The target was the sulfurtransferase TusA from Buchnera aphidicola.

Target sequence: MKINQIKILNLLGLKCPIPIMQLKNKIRTMKKKEKLIVLSDDIYSKREIMLFCNCMGHNIIQITYKKKIIKYYIERQ

Starting antibody Fv, numbered sequentially along each chain: VH: EVQLQQPGPVLVKPGASVRMSCKASGYTFTSDEVNWVKQSHGKSLEWIGIIFRATLLKKYNQKFKGKATLTVDTSSSTAYMELNSLTSEDSAVYYCTRRYHDSSRDEEIEYWGQGTSVTVSS VL: DVVLTQTPLSLPVNIGDQASISCKSTKSLLENNIIIYLDWYLQKPGQSPQLLIYLNSKRASGVPDRFSGSGSGTDFTLKISRVEAEDLGVYYCFQALFPLTFGSGTKLEIK

Backbone model:
């Protein structure tokens, strides 16, 4: 497996609607199949993030939690 | 202090459509989601759907797909729901609701409109 | 879809009593072993619903500490340690995973 640099989008401390708008902007700059790690502490953004990825066809590989931090592994389609 | 303004009671004929508004007043628009809820007389609450203002993405309860349409005026703090092809089963009170996180107190505040009573009669 | 079943449907009490309301879910509401997407609402007579408890155990702004939520997985409980007249009405549990779902309701009323 080649080591591709996985981009990180840090949304900690941000509240709706900022997290989803920054995610949209970041994904637009990515190539197909490129992976993104998104860090958020806004648990209420999760529904919108998941709906966005589903509607746009992006793959959520994994969601992990540590304390209040939610980590999304997303692959652009 | 902070309120979601909904129109008062409406009387409509079967087969017609009705469009109701939900306007935030008295605060800055910081919440992204607007939910809509139906309550028929003497019955439980039913979730109709959600619209996100930032993305305009929507999710409907399957029961209300094709019945309800959610929109938002991006230039104002107003959300809308339209119900089409009305029947007597659509007679109910319809609420809009929005949740707000108070960062200074680390608490949730949830606002509900007073509801719009829709009566469908021939 | 998730179904939320509340018991009892009607709960008569005296002022000052403790009250306990059960909500059972057909699917676990525990997300990633950390977050429980269950809320509680009170609808007083003639009023819109109001949020009491969110994320199973957190009190919404302005809610007195006599209200507490607990439970896990599929079984949840709302407790009122000392019922006051202002607590009368219908209580709903609510789950915040799509599709969002309300419980059947429990009416708290004076004996």
């Amino acid at each position: 497996m080649k080591i591709n640099q996985i981009k990180i989008l840090n949304l900690l401390g941000l509240k709706c609607p900022i997290p989803i708008m920054q995610l949209k902007n970041k994904i637009r700059t990515m190539k197909k199949k490129e992976k993104l790690i998104v860090l958020s502490d806004d648990i209420y953004s999760k529904r919108e993030i998941m709906l966005f990825c589903n509607c746009m066809g992006h793959n959520i590989i994994q969601i992990t939690y540590k304390k209040k931090i939610i980590k999304y592994y997303i692959e652009r389609q | 202090e902070v309120q979601l303004q909904q129109p008062g009671p409406v009387l409509v004929k079967p087969g017609a459509s009705v469009r109701m508004s939900c306007k935030a007043s008295g605060y800055t628009f910081t919440s992204d989601e607007v939910n809509w809820v139906k309550q028929s007389h003497g019955k439980s609450l039913e979730w109709i759907g959600i619209i996100f203002r930032a993305t305009l993405l929507k999710k409907y309860n399957q029961k209300f797909k094709g019945k309800a349409t959610l929109t938002v005026d991006t230039s104002s703090s107003t959300a809308y729901m339209e119900l089409n092809s009305l029947t007597s089963e659509d007679s109910a009170v319809y609420y809009c609701t929005r949740r707000y996180h108070d960062s200074s107190r680390d608490e949730e505040i949830e606002y509900w409109g007073q509801g719009t009573s829709v009566t469908v009669s021939s | 879809d998730v179904v939320l079943t509340q018991t009892p449907l009607s709960l008569p009490v005296n002022i000052g009593d403790q009250a306990s309301i059960s909500c059972k879910s057909t699917k676990s509401l525990l997300e990633n072993n950390i977050i429980i997407y269950l809320d509680w609402y009170l609808q007083k007579p003639g009023q819109s619903p109001q949020l009491l408890i969110y994320l199973n155990s957190k009190r919404a702004s302005g809610v007195p500490d006599r209200f507490s939520g607990s439970g896990s997985g599929t079984d949840f409980t709302l407790k009122i340690s000392r019922v006051e007249a202002e607590d009368l009405g219908v209580y709903y549990c609510f789950q915040a995973l799509f599709p969002l779902t309300f419980g059947s309701g429990t009416k708290l009323e004076i004996k």

All structures and binding outcomes described here were computed by a model, and none was measured.

The first variant, heavy L57P in CDR-H2, was flagged for a large predicted loss of affinity. The leucine had rested against a hydrophobic patch on a target helix, formed by L51, F52 and C55. With proline, the model could not place the antibody reliably. Proline's shorter reach and constrained backbone may both have counted against it, and the starting design was kept.

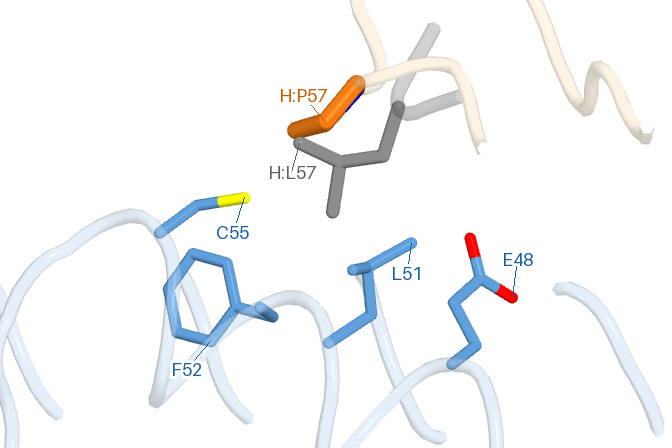
Heavy L57P is shown near target E48, L51, F52 and C55, with the old side chain in gray, the new one in orange and target residues in blue. Each close-up shows one of several predicted models, with close polar atoms joined by dashes; a bond that most other predictions lack is treated as absent in the text.

For heavy D32F in CDR-H1, predicted binding moved sharply downward. The aspartate had touched target C16 and P17 while lying near the like charge of target E48. Removing that repulsion might have seemed helpful, but no dependable complex emerged. The phenyl ring was perhaps too bulky for the space beside this target loop.

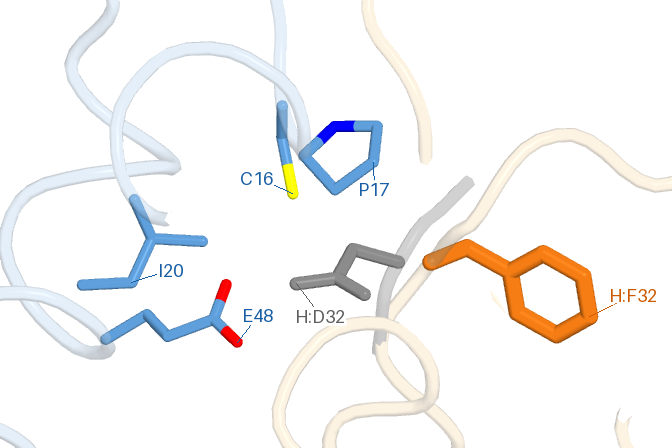
Heavy D32F is shown with target C16, P17, I20 and E48.

When light L55Y was made in CDR-L2, modelled recognition of the target improved. The leucine had contacted target I43, whereas the tyrosine lay against target Y44, a pairing of aromatic rings that plausibly offered more shared surface. Heavy H101 also came against Y44, heavy S31 met target P17, and light E31 packed against target K46. Heavy D32 left target C16 and P17 and no longer sat near the charge of E48. The benefit may therefore have been spread across the interface. This variant became the best design so far.

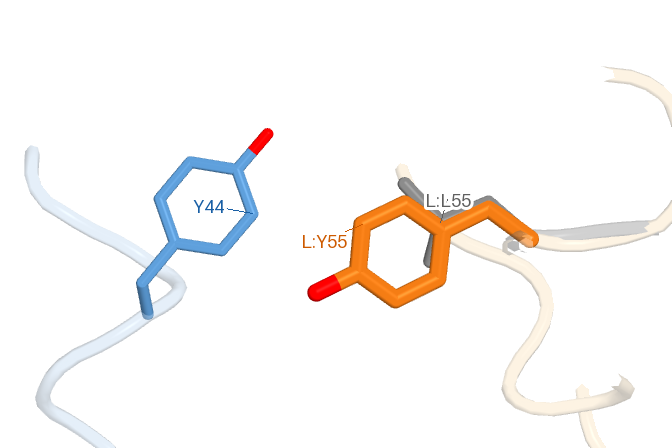
Light L55Y is shown with target Y44.

Heavy H101F in CDR-H3 was predicted to leave the antibody binding far less tightly. The histidine had leaned on target Y44, and with phenylalanine the binding arrangement became uncertain. The smaller size of the histidine ring, or its polar nitrogens, may have mattered.

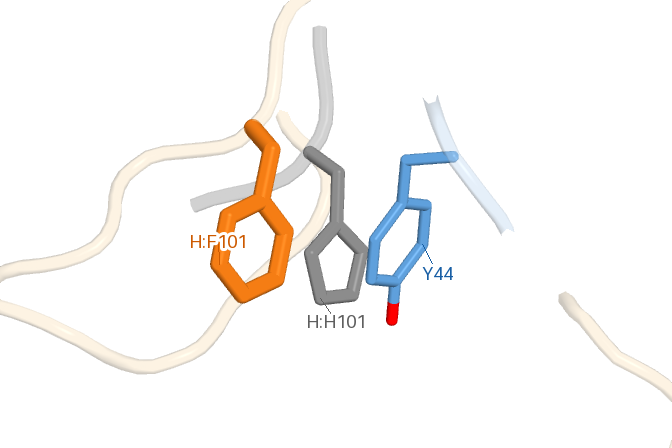
Heavy H101F is shown with target Y44.

After heavy H101Y, computed affinity was also much lower, with no trustworthy structure to show what became of the contact with target Y44. Adding a polar hydroxyl did not rescue the six-membered ring, which suggested a need for histidine's particular shape or hydrogen-bonding pattern.

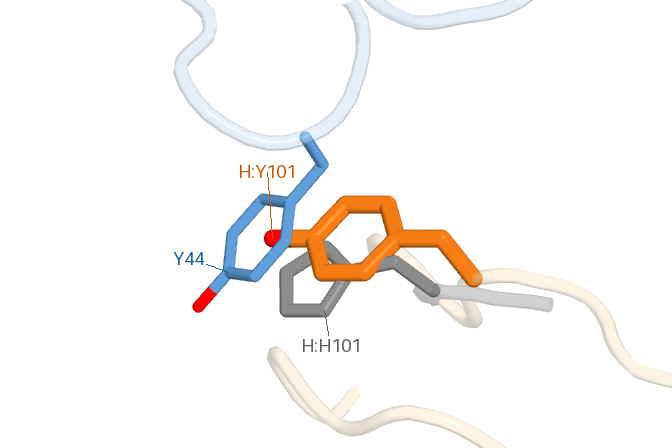
Heavy H101Y is shown beside target Y44.

Altering CDR-H2 by heavy A54G greatly loosened the predicted grip on the target. The alanine's methyl group had sat against target P17, and the glycine variant found no convincing placement. Glycine both removes that small nonpolar contact and makes a loop more flexible, and either effect could have been responsible.

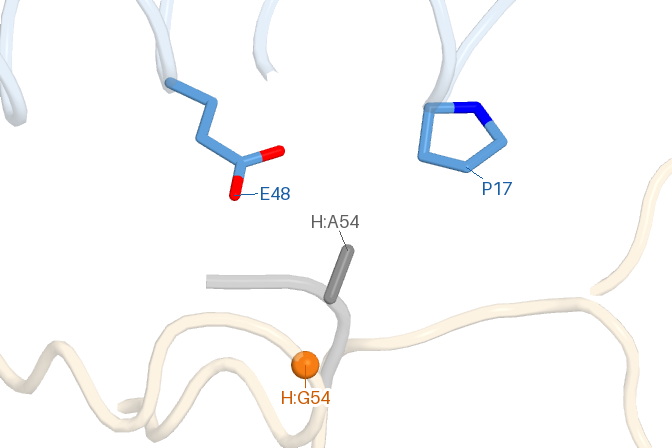
Heavy A54G is shown with target P17 and E48.

Light N32S in CDR-L1 registered as a predicted gain in affinity. Asparagine and serine both only grazed target K46 and Y65, so the contacts did not explain the improvement. The change joined light L55Y in the best design so far.

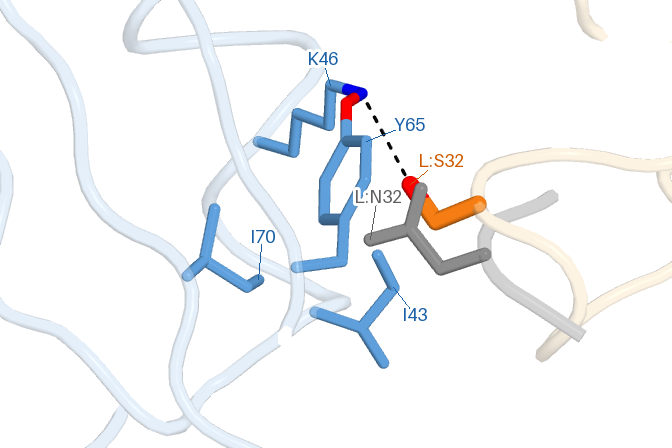
Light N32S is shown with target I43, K46, Y65 and I70.

Heavy H101F was tried again on this updated design, and the direction of predicted binding was steeply down. This time the model yielded contacts to compare. Phenylalanine still met target Y44, as histidine had, but heavy D106 lost its hydrogen bond to Y44 and light I35 lost its contact with the same residue. Heavy S103 also parted from target K15. The larger ring seemed to keep its own contact at its neighbours' expense.

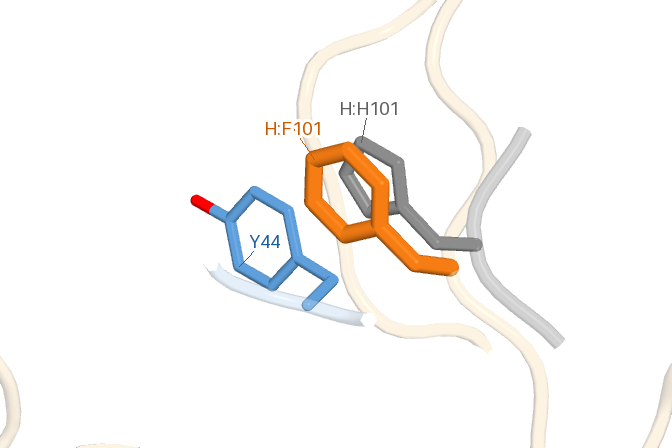
Heavy H101F is shown next to target Y44.

With heavy F52L in CDR-H2, recognition was expected to deteriorate markedly. Leucine retained the phenylalanine's contacts with target E48 and L51. However, the hydrogen bond from heavy T55 to target E48 disappeared, as did the salt bridge from light E31 to target K46 and the contact of heavy S103 with target K15. The broad, flat ring may have seated the antibody in a way that leucine could not.

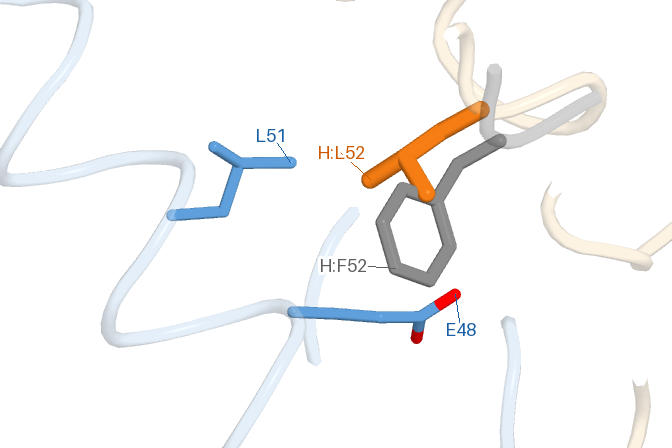
Heavy F52L is shown with target E48 and L51.

Heavy F52G, by the model's estimate, left the antibody bound much more weakly. It removed the side chain that had covered target E48 and L51, and no reliable complex was obtained. Together with the leucine result, this pointed to a need for aromatic bulk here, and the phenylalanine stayed.

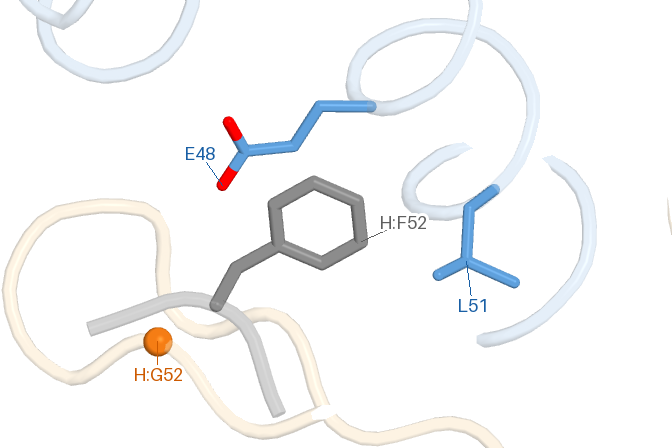
Heavy F52G is shown beside target E48 and L51.

After heavy S103R in CDR-H3, predicted affinity was about the same. Arginine kept the serine's contact with target K15, reached target Y44 and formed a salt bridge with target D42. The cost of desolvating and ordering a long charged side chain, close to a lysine, may have cancelled those gains. The change was not carried forward.

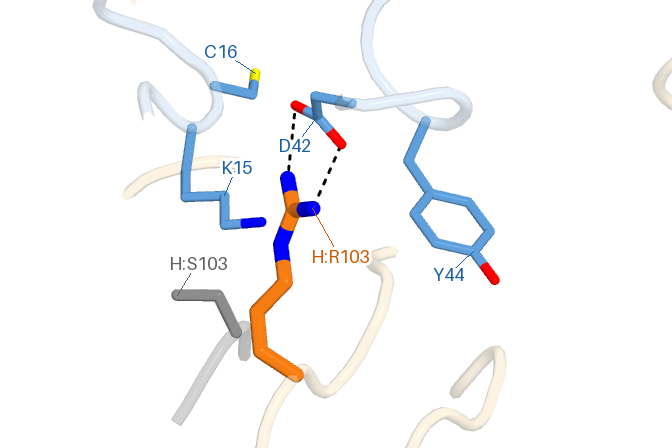
Heavy S103R is shown with target K15, C16, D42 and Y44.

The antibody was next altered by heavy K58F in CDR-H2, and its modelled grip stayed roughly as it was. Neither side chain did more than brush target L51 and C55. Elsewhere, heavy L57 gained a contact with target E48 while heavy S103 lost its contact with target K15. A hydrophobic ring apparently offered little where it could scarcely reach the target, and the lysine was retained.

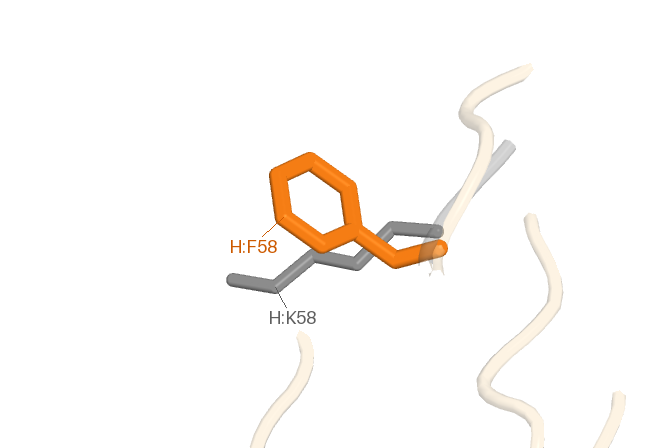
Heavy K58F is shown with no target residue close enough to be drawn.

Heavy L57Q was flagged for a steep fall in computed affinity. In the best design so far, the leucine lay against target F52 and C55, while the glutamine variant could not be positioned with confidence. A polar amide probably suited that nonpolar patch poorly. Since glutamine lacks proline's backbone constraint, the two results at this position together suggested that the hydrophobic side chain itself mattered.

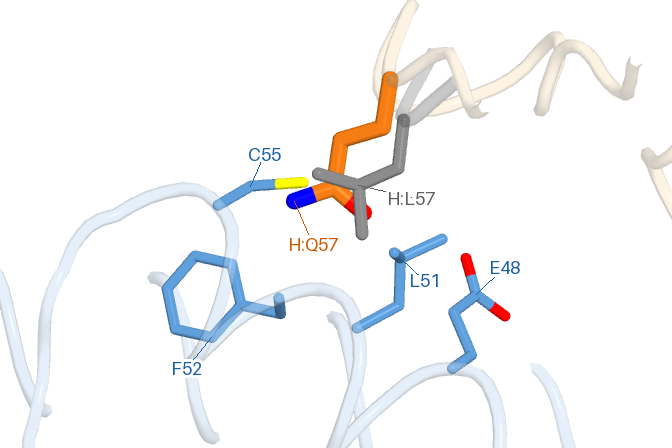
Heavy L57Q is shown with target E48, L51, F52 and C55.

For light Y55L, which restored the starting residue, predicted binding went strongly downward. The tyrosine's contact with target Y44 gave way to a glancing touch on target I43, and the antibody shifted on the target. Heavy D32 returned to target C16 and the like charge of E48, and heavy F52 met target R47. Heavy S31 lost target P17, heavy S103 lost target K15, and heavy D106 lost its hydrogen bond to Y44. This supported the idea that the tyrosine helped set the orientation of the whole antibody, and it was kept.

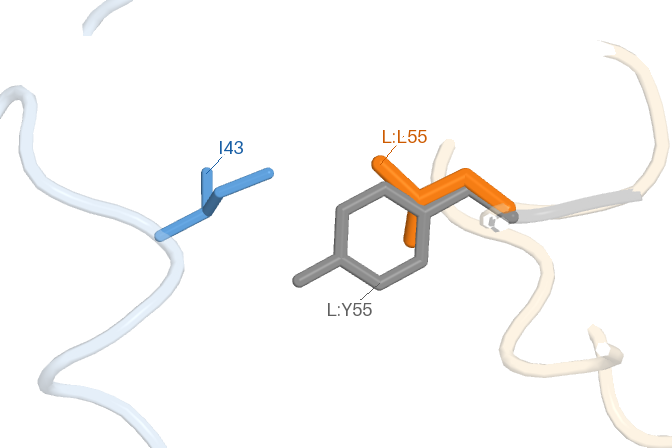
Light Y55L is shown with target I43.

When light Y37D was made in CDR-L1, modelled recognition deteriorated severely. The tyrosine had packed against target R47, but aspartate hardly reached target K46 or R47, despite its complementary charge. Light A96 lost its backbone hydrogen bond to R47, and heavy R99 ended up near that arginine's like charge. Contacts of heavy S103 with target K15 and light I35 with target Y44 also went. New ones, from heavy E108 to target Y44 and light Y55 to target I43, evidently did not compensate.

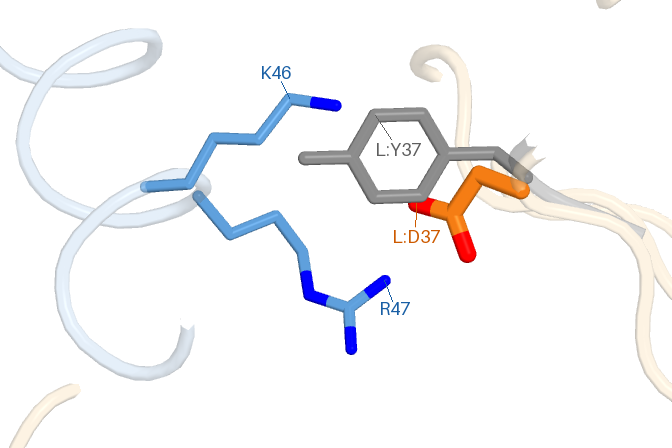
Light Y37D is shown with target K46 and R47.

Light S32I in CDR-L1 was predicted to leave the antibody binding more tightly. Where serine had only skimmed target K46 and Y65, isoleucine nestled against target I43, K46 and I70. Its branched nonpolar side chain probably suited the two isoleucines and the aliphatic stem of the lysine. A position that had already improved once thus had more to give, and isoleucine replaced serine in the best design so far.

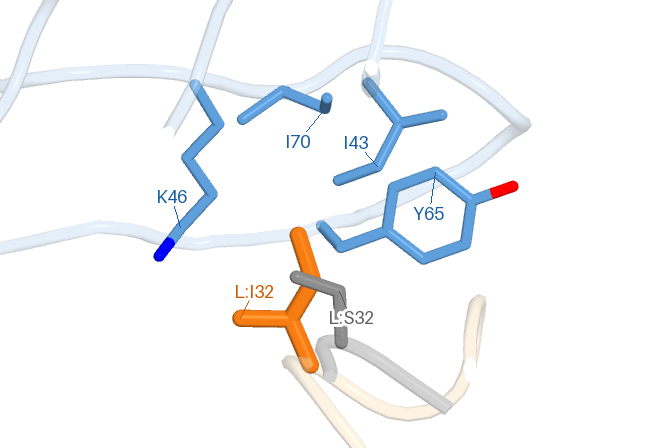
Light S32I is shown with target I43, K46, Y65 and I70.

After heavy H101F was introduced into this design, computed affinity was once more far lower. The ring kept its contact with target Y44, but the hydrogen bond from heavy D106 to Y44 and the contact of heavy S103 with target K15 were again lost. Light I34 also left target I43, although light A96 gained packing against target R47. The improvement in CDR-L1 had not made this position tolerant of phenylalanine.

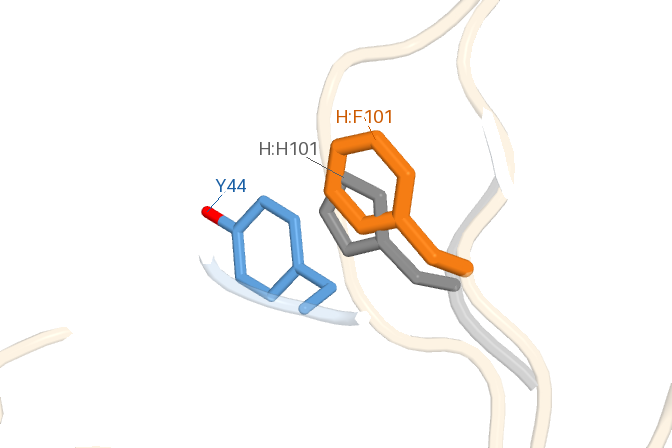
Heavy H101F is shown alongside target Y44.

Altering the antibody by light Y37F loosened its predicted grip greatly. Phenylalanine lay against target R47 just as tyrosine had, so the contacts did not account for the loss. The two residues differ only by a hydroxyl, which implied a role for that group, and the tyrosine stayed.

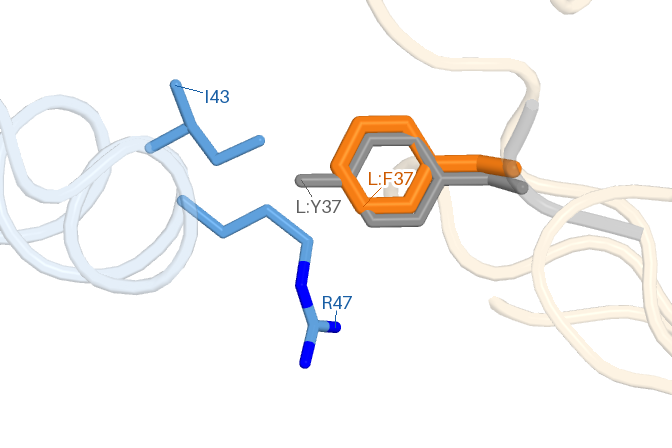
Light Y37F is shown with target I43 and R47.

The best design overall carried light L55Y and light N32I, the latter reached by way of serine. It was predicted to bind far better than the starting design, with moderate confidence in its modelled interface.

Final design: VH: EVQLQQPGPVLVKPGASVRMSCKASGYTFTSDEVNWVKQSHGKSLEWIGIIFRATLLKKYNQKFKGKATLTVDTSSSTAYMELNSLTSEDSAVYYCTRRYHDSSRDEEIEYWGQGTSVTVSS VL: DVVLTQTPLSLPVNIGDQASISCKSTKSLLEINIIIYLDWYLQKPGQSPQLLIYYNSKRASGVPDRFSGSGSGTDFTLKISRVEAEDLGVYYCFQALFPLTFGSGTKLEIK

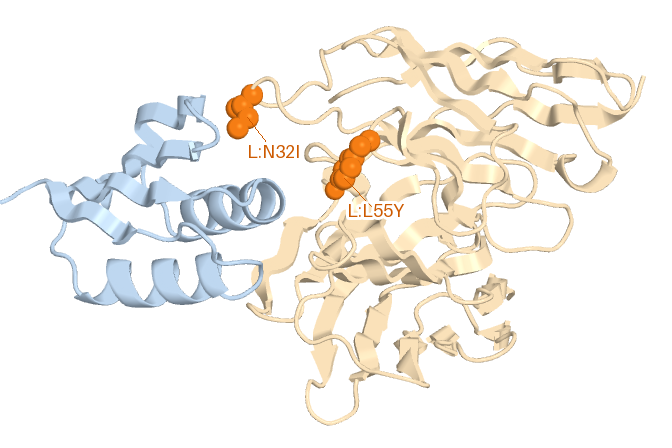
The final complex is shown with the target in pale blue, the antibody in pale orange and the side chains that differ from the start as orange spheres.

Taken together, the predictions favored a binder that surrounded target Y44, using tyrosine at light 55, histidine at heavy 101, isoleucine at light 35 and a hydrogen bond from heavy D106. They favored branched hydrophobic residues at light 32 and 34 against target I43 and I70. Target K46 and R47 were paired with the acidic light E31 and heavy E33 respectively, and R47 was further held by light Y37 and the backbone of light A96. In CDR-H2, the preferred residues were an aromatic heavy F52 over target E48 and L51, a small nonpolar heavy A54 on target P17, and a hydrophobic heavy L57 on target L51, F52 and C55, with heavy T55 hydrogen-bonding to E48.

The predictions argued against shrinking heavy F52 or A54, putting proline or glutamine at heavy 57, and placing phenylalanine at heavy 32 or a six-membered ring at heavy 101. They also argued against giving up the tyrosines at light 37 and 55, even for phenylalanine in the case of light 37. An added salt bridge at heavy 103 or a peripheral ring at heavy 58 brought no clear benefit. What they favored was added packing from the light chain that left target Y44 and R47 closely held.